Nanobody designs against a Paenibacillus DUF1572 domain-containing protein

The target, a DUF1572 domain-containing protein from Paenibacillus: MDFSMREFKIISKHRMNDQYLVKLRACVEVLDEQVLWQVGEAETNSMGGIVNHIMVHVRRNAAKLIDPTITYKQGMEDSFIPSVQDKVQLMVEVEEAFSSFCAALDNTGAIDMYNVYHVVEHTAYHLGQIIDRVQRLANYRFQFVQTGLNEKTLRAIVQQSLNTSGK

The starting nanobody, numbered sequentially along its chain: EVQLLESGGGEVQPGGSLRLSCAASGFTFSNAALSWYRQAPGKQREWVSTIYRNGSTDYAESVKGRFTISRDNAKNTLYLQMSSLRAEDTAVYYCAAFDLDEDDTRLKFYWGQGTLVTVKP

This is the structural model for those sequences.
């Protein structure tokens, strides 16, 4: 595996695991069950639904990284309706999905860079939706940058992983 | 309980051949993507080859044309035929299985204990 591909995998892994997952967890943690699942008059999806949508997308694409012959029905990743509306169970599924994606990146030699880039992009987009709604609905303002969830810290983590064996 | 048991390692002269086997149990072998990895002393574990559920294969550039991965779903066994072996192929070789559940959305990763391949100078 050439250095550019290895670097891309490591950046993607740490961005998902050490930035986006951490932020997503913080968002869900500050919401009670009712607020997590409610759908306001001006909203098309609950925040829990958006979190579930991220989870499904991450999980399915982790599987496709391991076996690119897997196909899914068109449009299934657009579903926001979870099978169970339970905050604790939702986060168990989210943690498992992100863990599977990171393991797929660590354990594949050949990857579809388009797929990986899309997962990172999709997660960031929906995380932005969630952060905005949490701050508005909970009258709360995250201090992510001040608490170390910033590009300086992420770059340091990535560089350390590039310099060490990480399995 | 899931088990992956590698065999076929040993010492070989440069240019020689070895065939590694991995006997699998405890999961539905035909549903898994199967891989070989290797780890030389003091180095990171590196991917060697993968064979997918439909029988298609991928190889690391360093082994293309020299190694052939294959699977026998009836015997729950993964193989790696190694030829034109070089000193840099010296490593512990690990079998890995990436099992998919019924809906192909959940991954389970299984690893063997490894078998040593030594290519003598």
């Amino acid at each position: 595996m050439d250095f550019s591909m290895r670097e891309f995998k490591i950046i993607s892994k740490h961005r998902m695991n050490d930035q986006y997952l951490v932020k997503l967890r913080a968002c869900v943690e500050v919401l009670d069950e009712q607020v997590l699942w409610q759908v306001g008059e001006a909203e098309t999806n609950s925040m829990g639904g958006i979190v579930n949508h991220i989870m499904v997308h991450v999980r399915r694409n982790a599987a496709k990284l391991i076996d690119p012959t897997i196909t899914y029905k068109q449009g299934m990743e657009d579903s926001f309706i979870p099978s169970v509306q339970d905050k604790v169970q939702l986060m168990v599924e989210v943690e498992e999905a992100f863990s599977s994606f990171c393991a797929a990146l660590d354990n594949t030699g050949a990857i579809d860079m388009y797929n990986v880039y899309h997962v990172v992009e999709h997660t960031a987009y929906h995380l932005g939706q969630i952060i905005d709604r949490v701050q508005r609905l909970a009258n709360y303002r995250f201090q992510f940058v001040q608490t170390g969830l910033n590009e300086k810290t992420l770059r340091a983590i990535v560089q350390q992983s590039l310099n060490t064996s990480g399995k | 309980e899931v088990q992956l048991l590698e065999s076929g390692g040993g010492e070989v002269q440069p240019g020689g051949s070895l065939r590694l086997s991995c006997a699998a149990s405890g999961f539905t072998f035909s549903n898994a993507a199967l891989s070989w990895y290797r780890q030389a002393p003091g180095k990171q574990r590196e991917w060697v080859s993968t064979i997918y559920r439909n029988g298609s294969t991928d190889y690391a550039e360093s082994v293309k044309g020299r190694f052939t991965i294959s699977r026998d779903n009836a015997k729950n066994t993964l193989y790696l035929q190694m030829s034109s072996l070089r000193a840099e192929d010296t490593a512990v070789y690990y079998c890995a299985a990436f099992d998919l559940d019924e809906d192909d959305t959940r991954l389970k990763f299984y690893w063997g204990q490894g078998t040593l391949v030594t290519v003598k100078p």

Every structure and effect on binding described here comes from computation, and none has been measured.

1. What happens with asparagine in place of the binder's Arg53, a CDR2 residue that forms a salt bridge with target Asp67? Predicted binding is greatly reduced, so the starting nanobody remains the parent sequence, on which further changes are made. No reliable bound structure emerges, perhaps because short, neutral asparagine cannot match arginine's reach or charge.

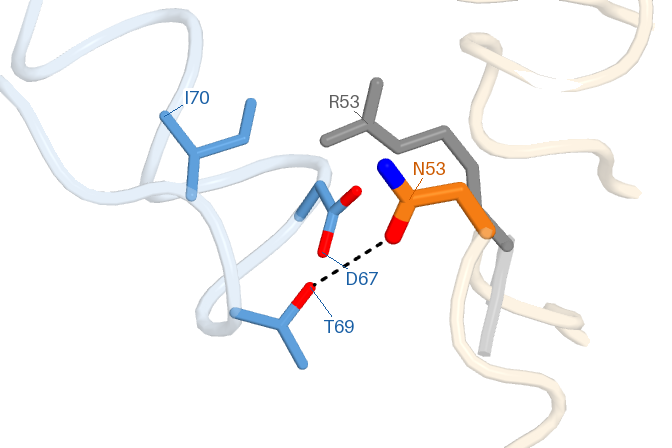
Asparagine (orange) in place of Arg53 (gray), with target Asp67, Thr69 and Ile70 in blue. Throughout, dashed lines are the polar contacts of just the one model drawn; the text follows the consensus of the predictions, so the two can differ.

2. Phe98 in the binder's CDR3 rests against target Ile66 and Asn107. How does valine fare in its place? The change is predicted to be advantageous, and this design becomes the parent sequence. Valine keeps only the Ile66 contact, suggesting that a smaller hydrophobic group suffices, though the contacts do not explain the gain.

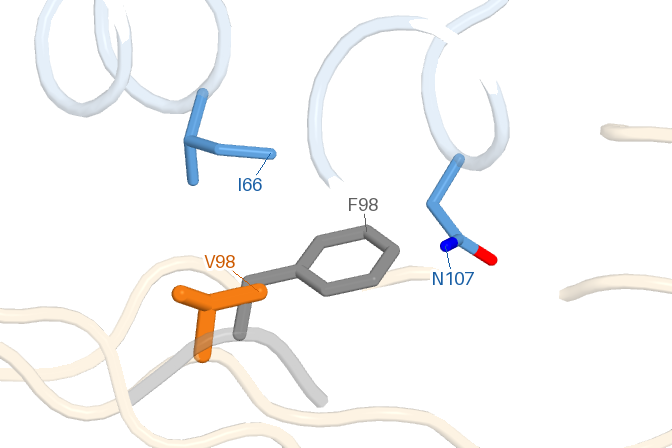
Valine in place of Phe98, with target Ile66 and Asn107.

3. What about tryptophan in place of Tyr52, which in CDR2 lies against target Ile66, Asp67 and Pro68? The modelled interaction gets much weaker, and tyrosine stays. The nanobody cannot be placed with confidence; the double ring may be too bulky where the target's helix gives way to a loop.

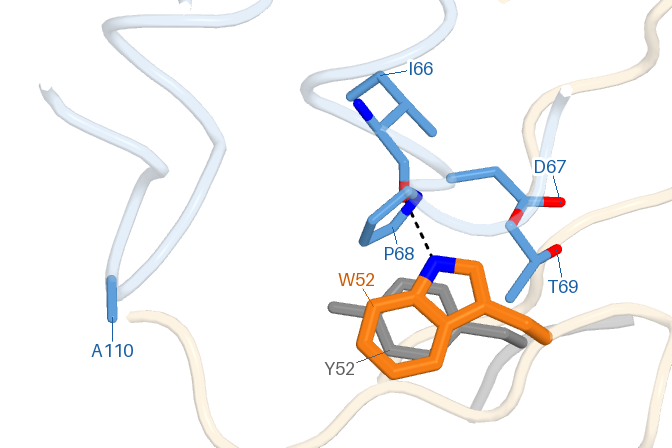
Tryptophan in place of Tyr52, with target Ile66, Asp67, Pro68 and Thr69.

4. Thr105 in CDR3 touches target Arg59 and Tyr72. What does tyrosine do in its place? Predicted binding is improved, giving a new parent sequence. The ring meets target Ala63, Ile70 and Tyr72, and binder Tyr37 gains a hydrogen bond to the backbone of target Thr108. An aromatic side chain probably covers this surface more fully than threonine.

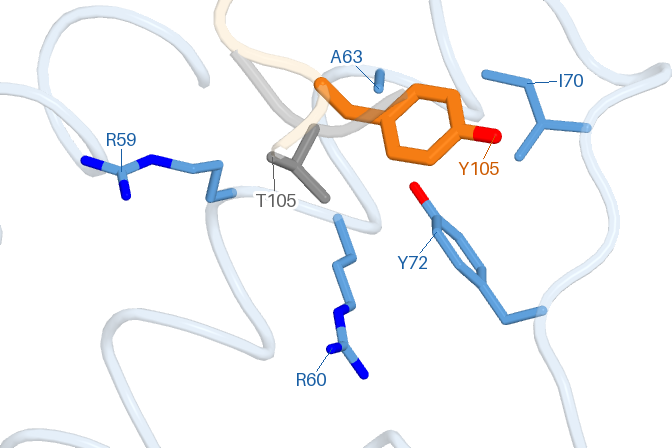
Tyrosine in place of Thr105, with target Arg59, Ala63, Ile70 and Tyr72.

5. How does the design respond to glycine in place of Tyr52, which contacts target Ile66, Asp67 and Pro68? The change is predicted to be very damaging and is dropped. Glycine makes no lasting contact, and binder Tyr37, Asn54 and Asp58 lose their respective links to target Thr108, Thr69 and Ala110. The ring may therefore help seat the surrounding surface.

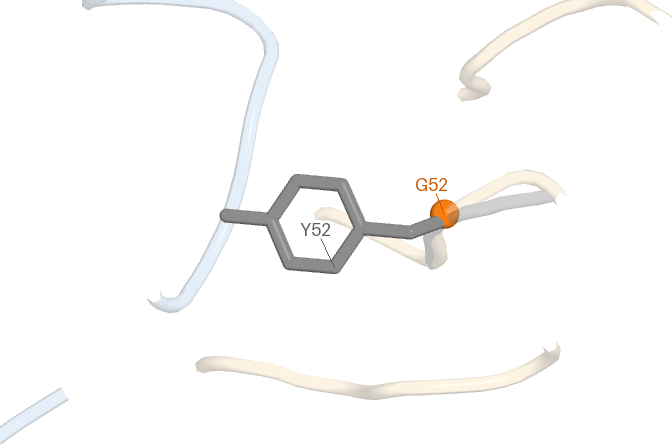
Glycine in place of Tyr52, with the earlier binder overlaid on the new pose and no target residue near enough to draw.

6. What follows from asparagine in place of Asp58, phenylalanine in place of Val98 and isoleucine in place of Leu107? In CDR2, Asp58 touches target Ala110; in CDR3, Val98 touches target Ile66, and Leu107 covers target Ala62, Ala63 and Ile66. The modelled interaction gets stronger, and all three changes enter the parent sequence. Asn58 only grazes Ala110, Phe98 reaches target Asn107 as well as Ile66, and Ile107 keeps leucine's partners. Binder Asp103 gains a salt bridge to target Lys73, while binder Arg53 loses its bridge to Asp67. Closer hydrophobic packing may contribute, but this design alone cannot divide the credit.

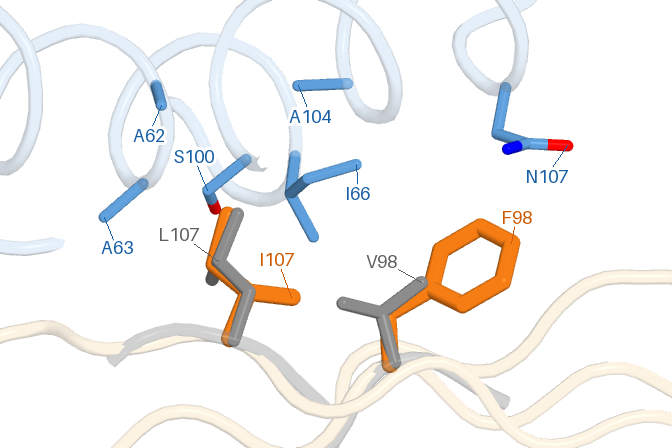
Isoleucine in place of Leu107 and phenylalanine in place of Val98, with target Ala62, Ala63, Ile66 and Asn107.

7. Binder Tyr105 now lies against target Arg60 and Tyr72 and hydrogen-bonds to the backbone of Lys73. What if threonine takes its place? Predicted binding is reduced, so tyrosine is kept. Threonine touches target Arg59 and Tyr72 but seems too short for the hydrogen bond. The salt bridge from binder Arg53 returns without making up the loss.

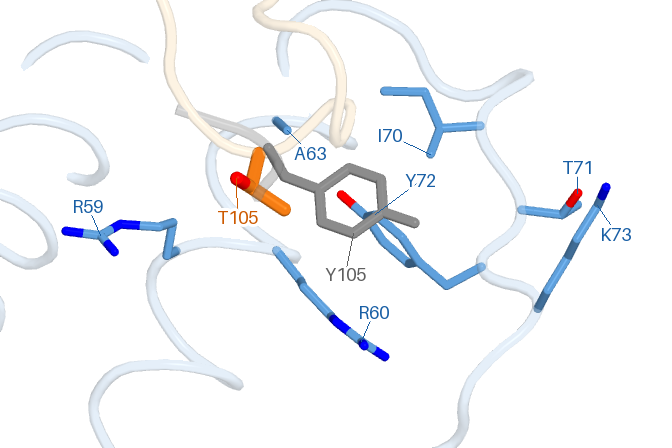
Threonine in place of Tyr105, with target Arg59, Arg60, Tyr72 and Lys73.

8. What is the effect of threonine in place of Ala33, threonine in place of Tyr105 and leucine in place of Ile107? Ala33 in CDR1 touches target Ile66, Tyr105 meets target Arg60, Tyr72 and Lys73, and Ile107 covers target Ala62, Ala63 and Ile66. The combination is predicted to be very harmful and is discarded. Thr33 adds a hydrogen bond to target Asp67 and Leu107 keeps the same partners, but Thr105 touches only Arg59. Losing the ring probably accounts for part of the cost.

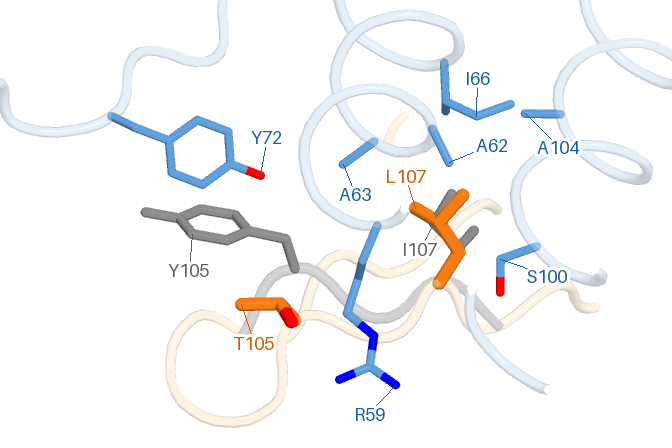
Leucine in place of Ile107 and threonine in place of Tyr105, with target Arg59, Ala62, Ala63, Ile66 and Tyr72.

9. How does leucine in place of Ile107 fare alone, against target Ala62, Ala63 and Ile66? The modelled interaction gets weaker, and isoleucine stays. Leucine touches the same residues, but binder Ala33 loses target Ile66, and the salt bridge from binder Asp103 to Lys73 disappears. Isoleucine branches nearer the backbone, which may position CDR3 better on the helix.

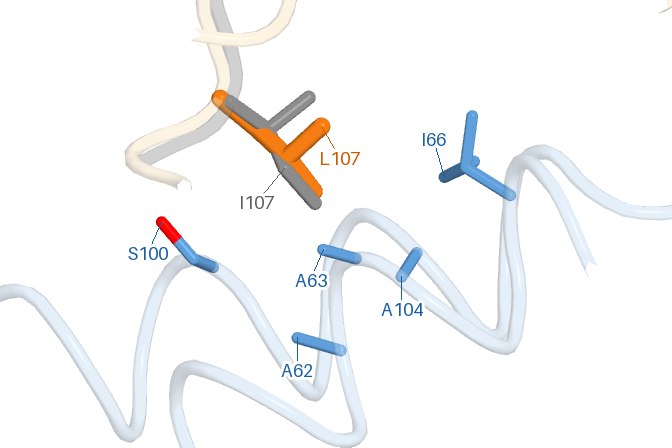
Leucine in place of Ile107, with target Ala62, Ala63 and Ile66.

10. What comes of valine in place of Phe98, threonine in place of Tyr105 and leucine in place of Ile107? Phe98 touches target Ile66 and Asn107, Tyr105 spans target Arg60, Tyr72 and Lys73, and Ile107 sits on target Ala62, Ala63 and Ile66. Predicted binding is reduced, and the parent sequence stands. Val98 keeps only Ile66, Thr105 meets Arg59 and Tyr72, and Leu107 retains its predecessor's partners. The last two changes are each unfavorable alone, so valine need not be responsible.

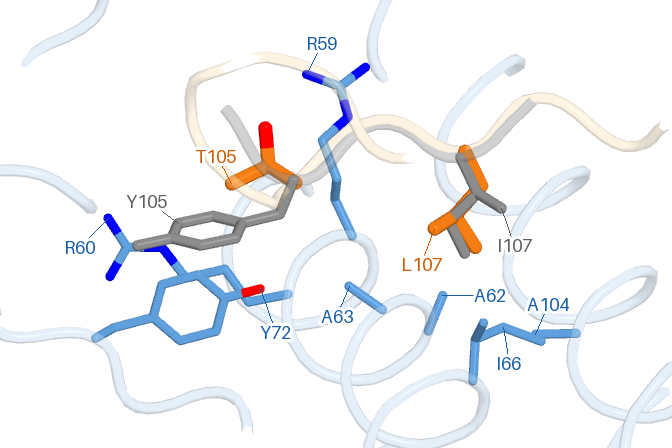
Threonine in place of Tyr105 and leucine in place of Ile107, with target Arg59, Ala63, Ile66 and Tyr72.

11. In this parent sequence, Tyr52 lies along target Asp67, Pro68 and Thr69. What does glycine do in its place? It is predicted to be highly damaging and is not kept. Glycine again has no stable contact with the target, suggesting that the changes in CDR3 cannot substitute for a ring against this loop.

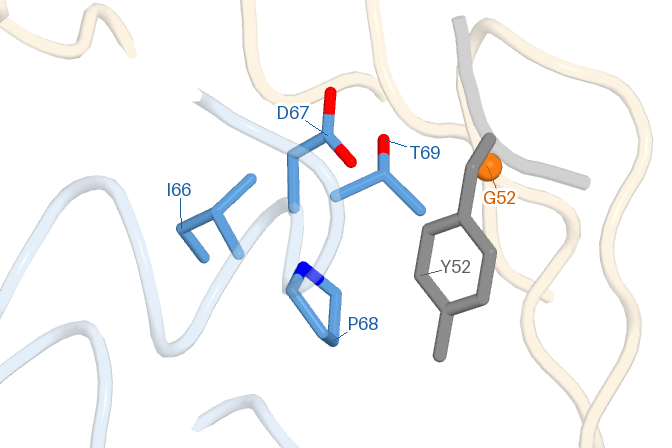
Glycine in place of Tyr52, with target Ile66, Asp67, Pro68 and Thr69.

12. What happens in CDR3 with tryptophan in place of Phe98, asparagine in place of Arg106 and isoleucine in place of Phe109? Phe98 touches target Ile66 and Asn107; Arg106 forms salt bridges with target Glu93 and Glu96 beside the like-charged Arg59; Phe109 covers target Ile66, Ala103 and Ala104. The modelled interaction gets far weaker, and the design is set aside. Trp98 adds contacts with both alanines, but Asn106 merely touches Glu96 and Ile109 has no consistent partner. The lost salt bridges and ring are plausible causes, though neither is isolated.

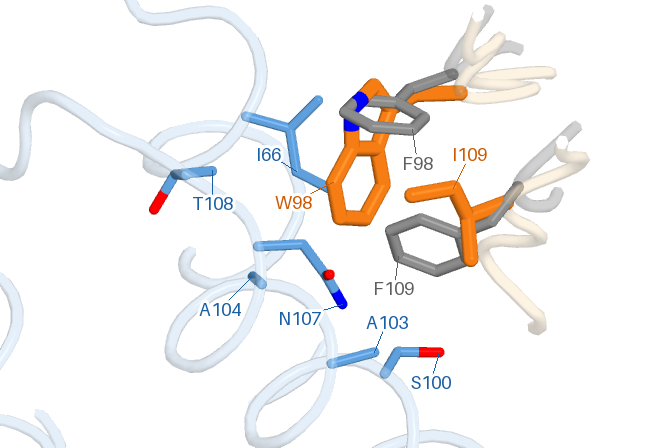
Tryptophan in place of Phe98 and isoleucine in place of Phe109, with target Ile66, Ala103, Ala104 and Asn107.

13. What about isoleucine in place of Phe98, threonine in place of Tyr105 and tyrosine in place of Phe109? The phenylalanines together cover target Ile66, Ala103, Ala104 and Asn107, while Tyr105 meets target Arg60, Tyr72 and Lys73. Predicted binding is sharply reduced, leaving the parent sequence as it is. With no dependable model of the complex, contacts cannot explain the result.

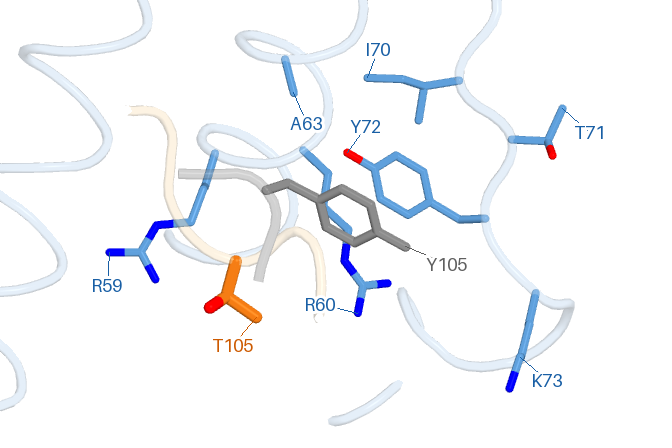
Threonine in place of Tyr105, with target Arg59, Arg60, Tyr72 and Lys73.

14. How does the design fare with valine in place of both Ala33 and Phe98, and threonine in place of Tyr105? The first two touch target Ile66, Phe98 also reaches Asn107, and Tyr105 contacts target Arg60, Tyr72 and Lys73. The set is predicted to be very harmful and is not carried forward. Val33 meets target Ile66 and Asp67, Val98 only Ile66, and Thr105 only Arg59. As in design 8, a larger residue at binder position 33 may crowd the interface, but that change is not tested alone.

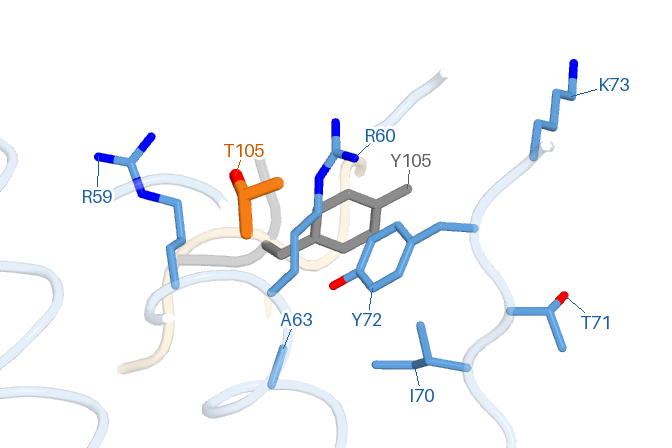
Threonine in place of Tyr105, with target Arg59, Ile70, Tyr72 and Lys73.

15. Glu102 in CDR3 only brushes target Lys73. What does aspartate do in its place? Predicted binding is essentially unchanged, and the parent sequence keeps glutamate. Aspartate's contact is just as marginal, so shortening the side chain while keeping its charge probably matters little.

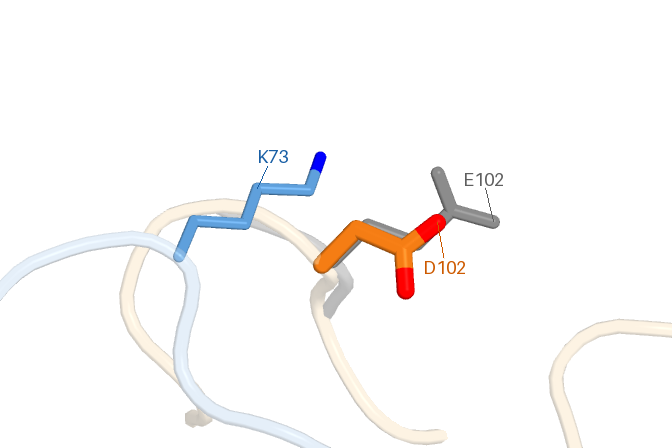
Aspartate in place of Glu102, with target Lys73.

The best overall is design 6, which differs from the start by Asn58, Tyr105 and Ile107 and has greatly improved predicted binding: EVQLLESGGGEVQPGGSLRLSCAASGFTFSNAALSWYRQAPGKQREWVSTIYRNGSTNYAESVKGRFTISRDNAKNTLYLQMSSLRAEDTAVYYCAAFDLDEDDYRIKFYWGQGTLVTVKP

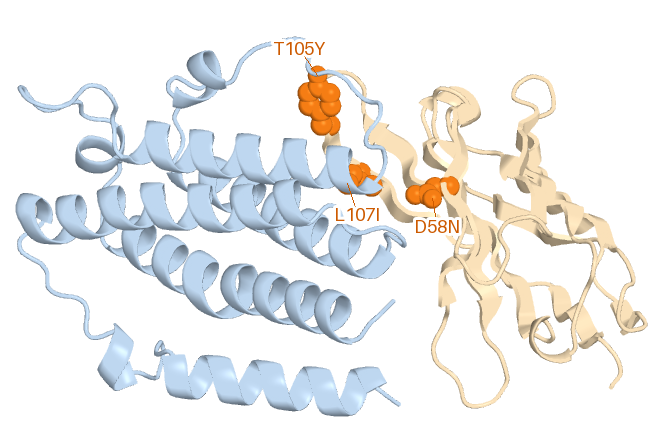
The whole final complex, with the target pale blue, the binder pale orange and the side chains that differ from the start as orange spheres.

The predictions favor a binder that surrounds target Ile66 and the nearby helical alanines with hydrophobic side chains. Isoleucine is preferred to leucine at binder position 107, supported by Leu100 and Phe109, while position 98 accepts phenylalanine or, in some settings, valine. Along the target loop from Asp67 to Lys73, they favor tyrosines at binder positions 52 and 105 and arginine at 53. In the final model, binder Asp103 pairs with target Lys73, binder Arg106 pairs with target Glu93 and Glu96, and framework Tyr37 and Trp111 meet target Asn107.

The single changes predicted to be harmful are glycine or tryptophan at binder position 52, asparagine at 53, threonine at 105 and leucine at 107. Enlarging binder Ala33 or replacing Arg106 or Phe109 also looks risky, although that evidence comes only from combined changes.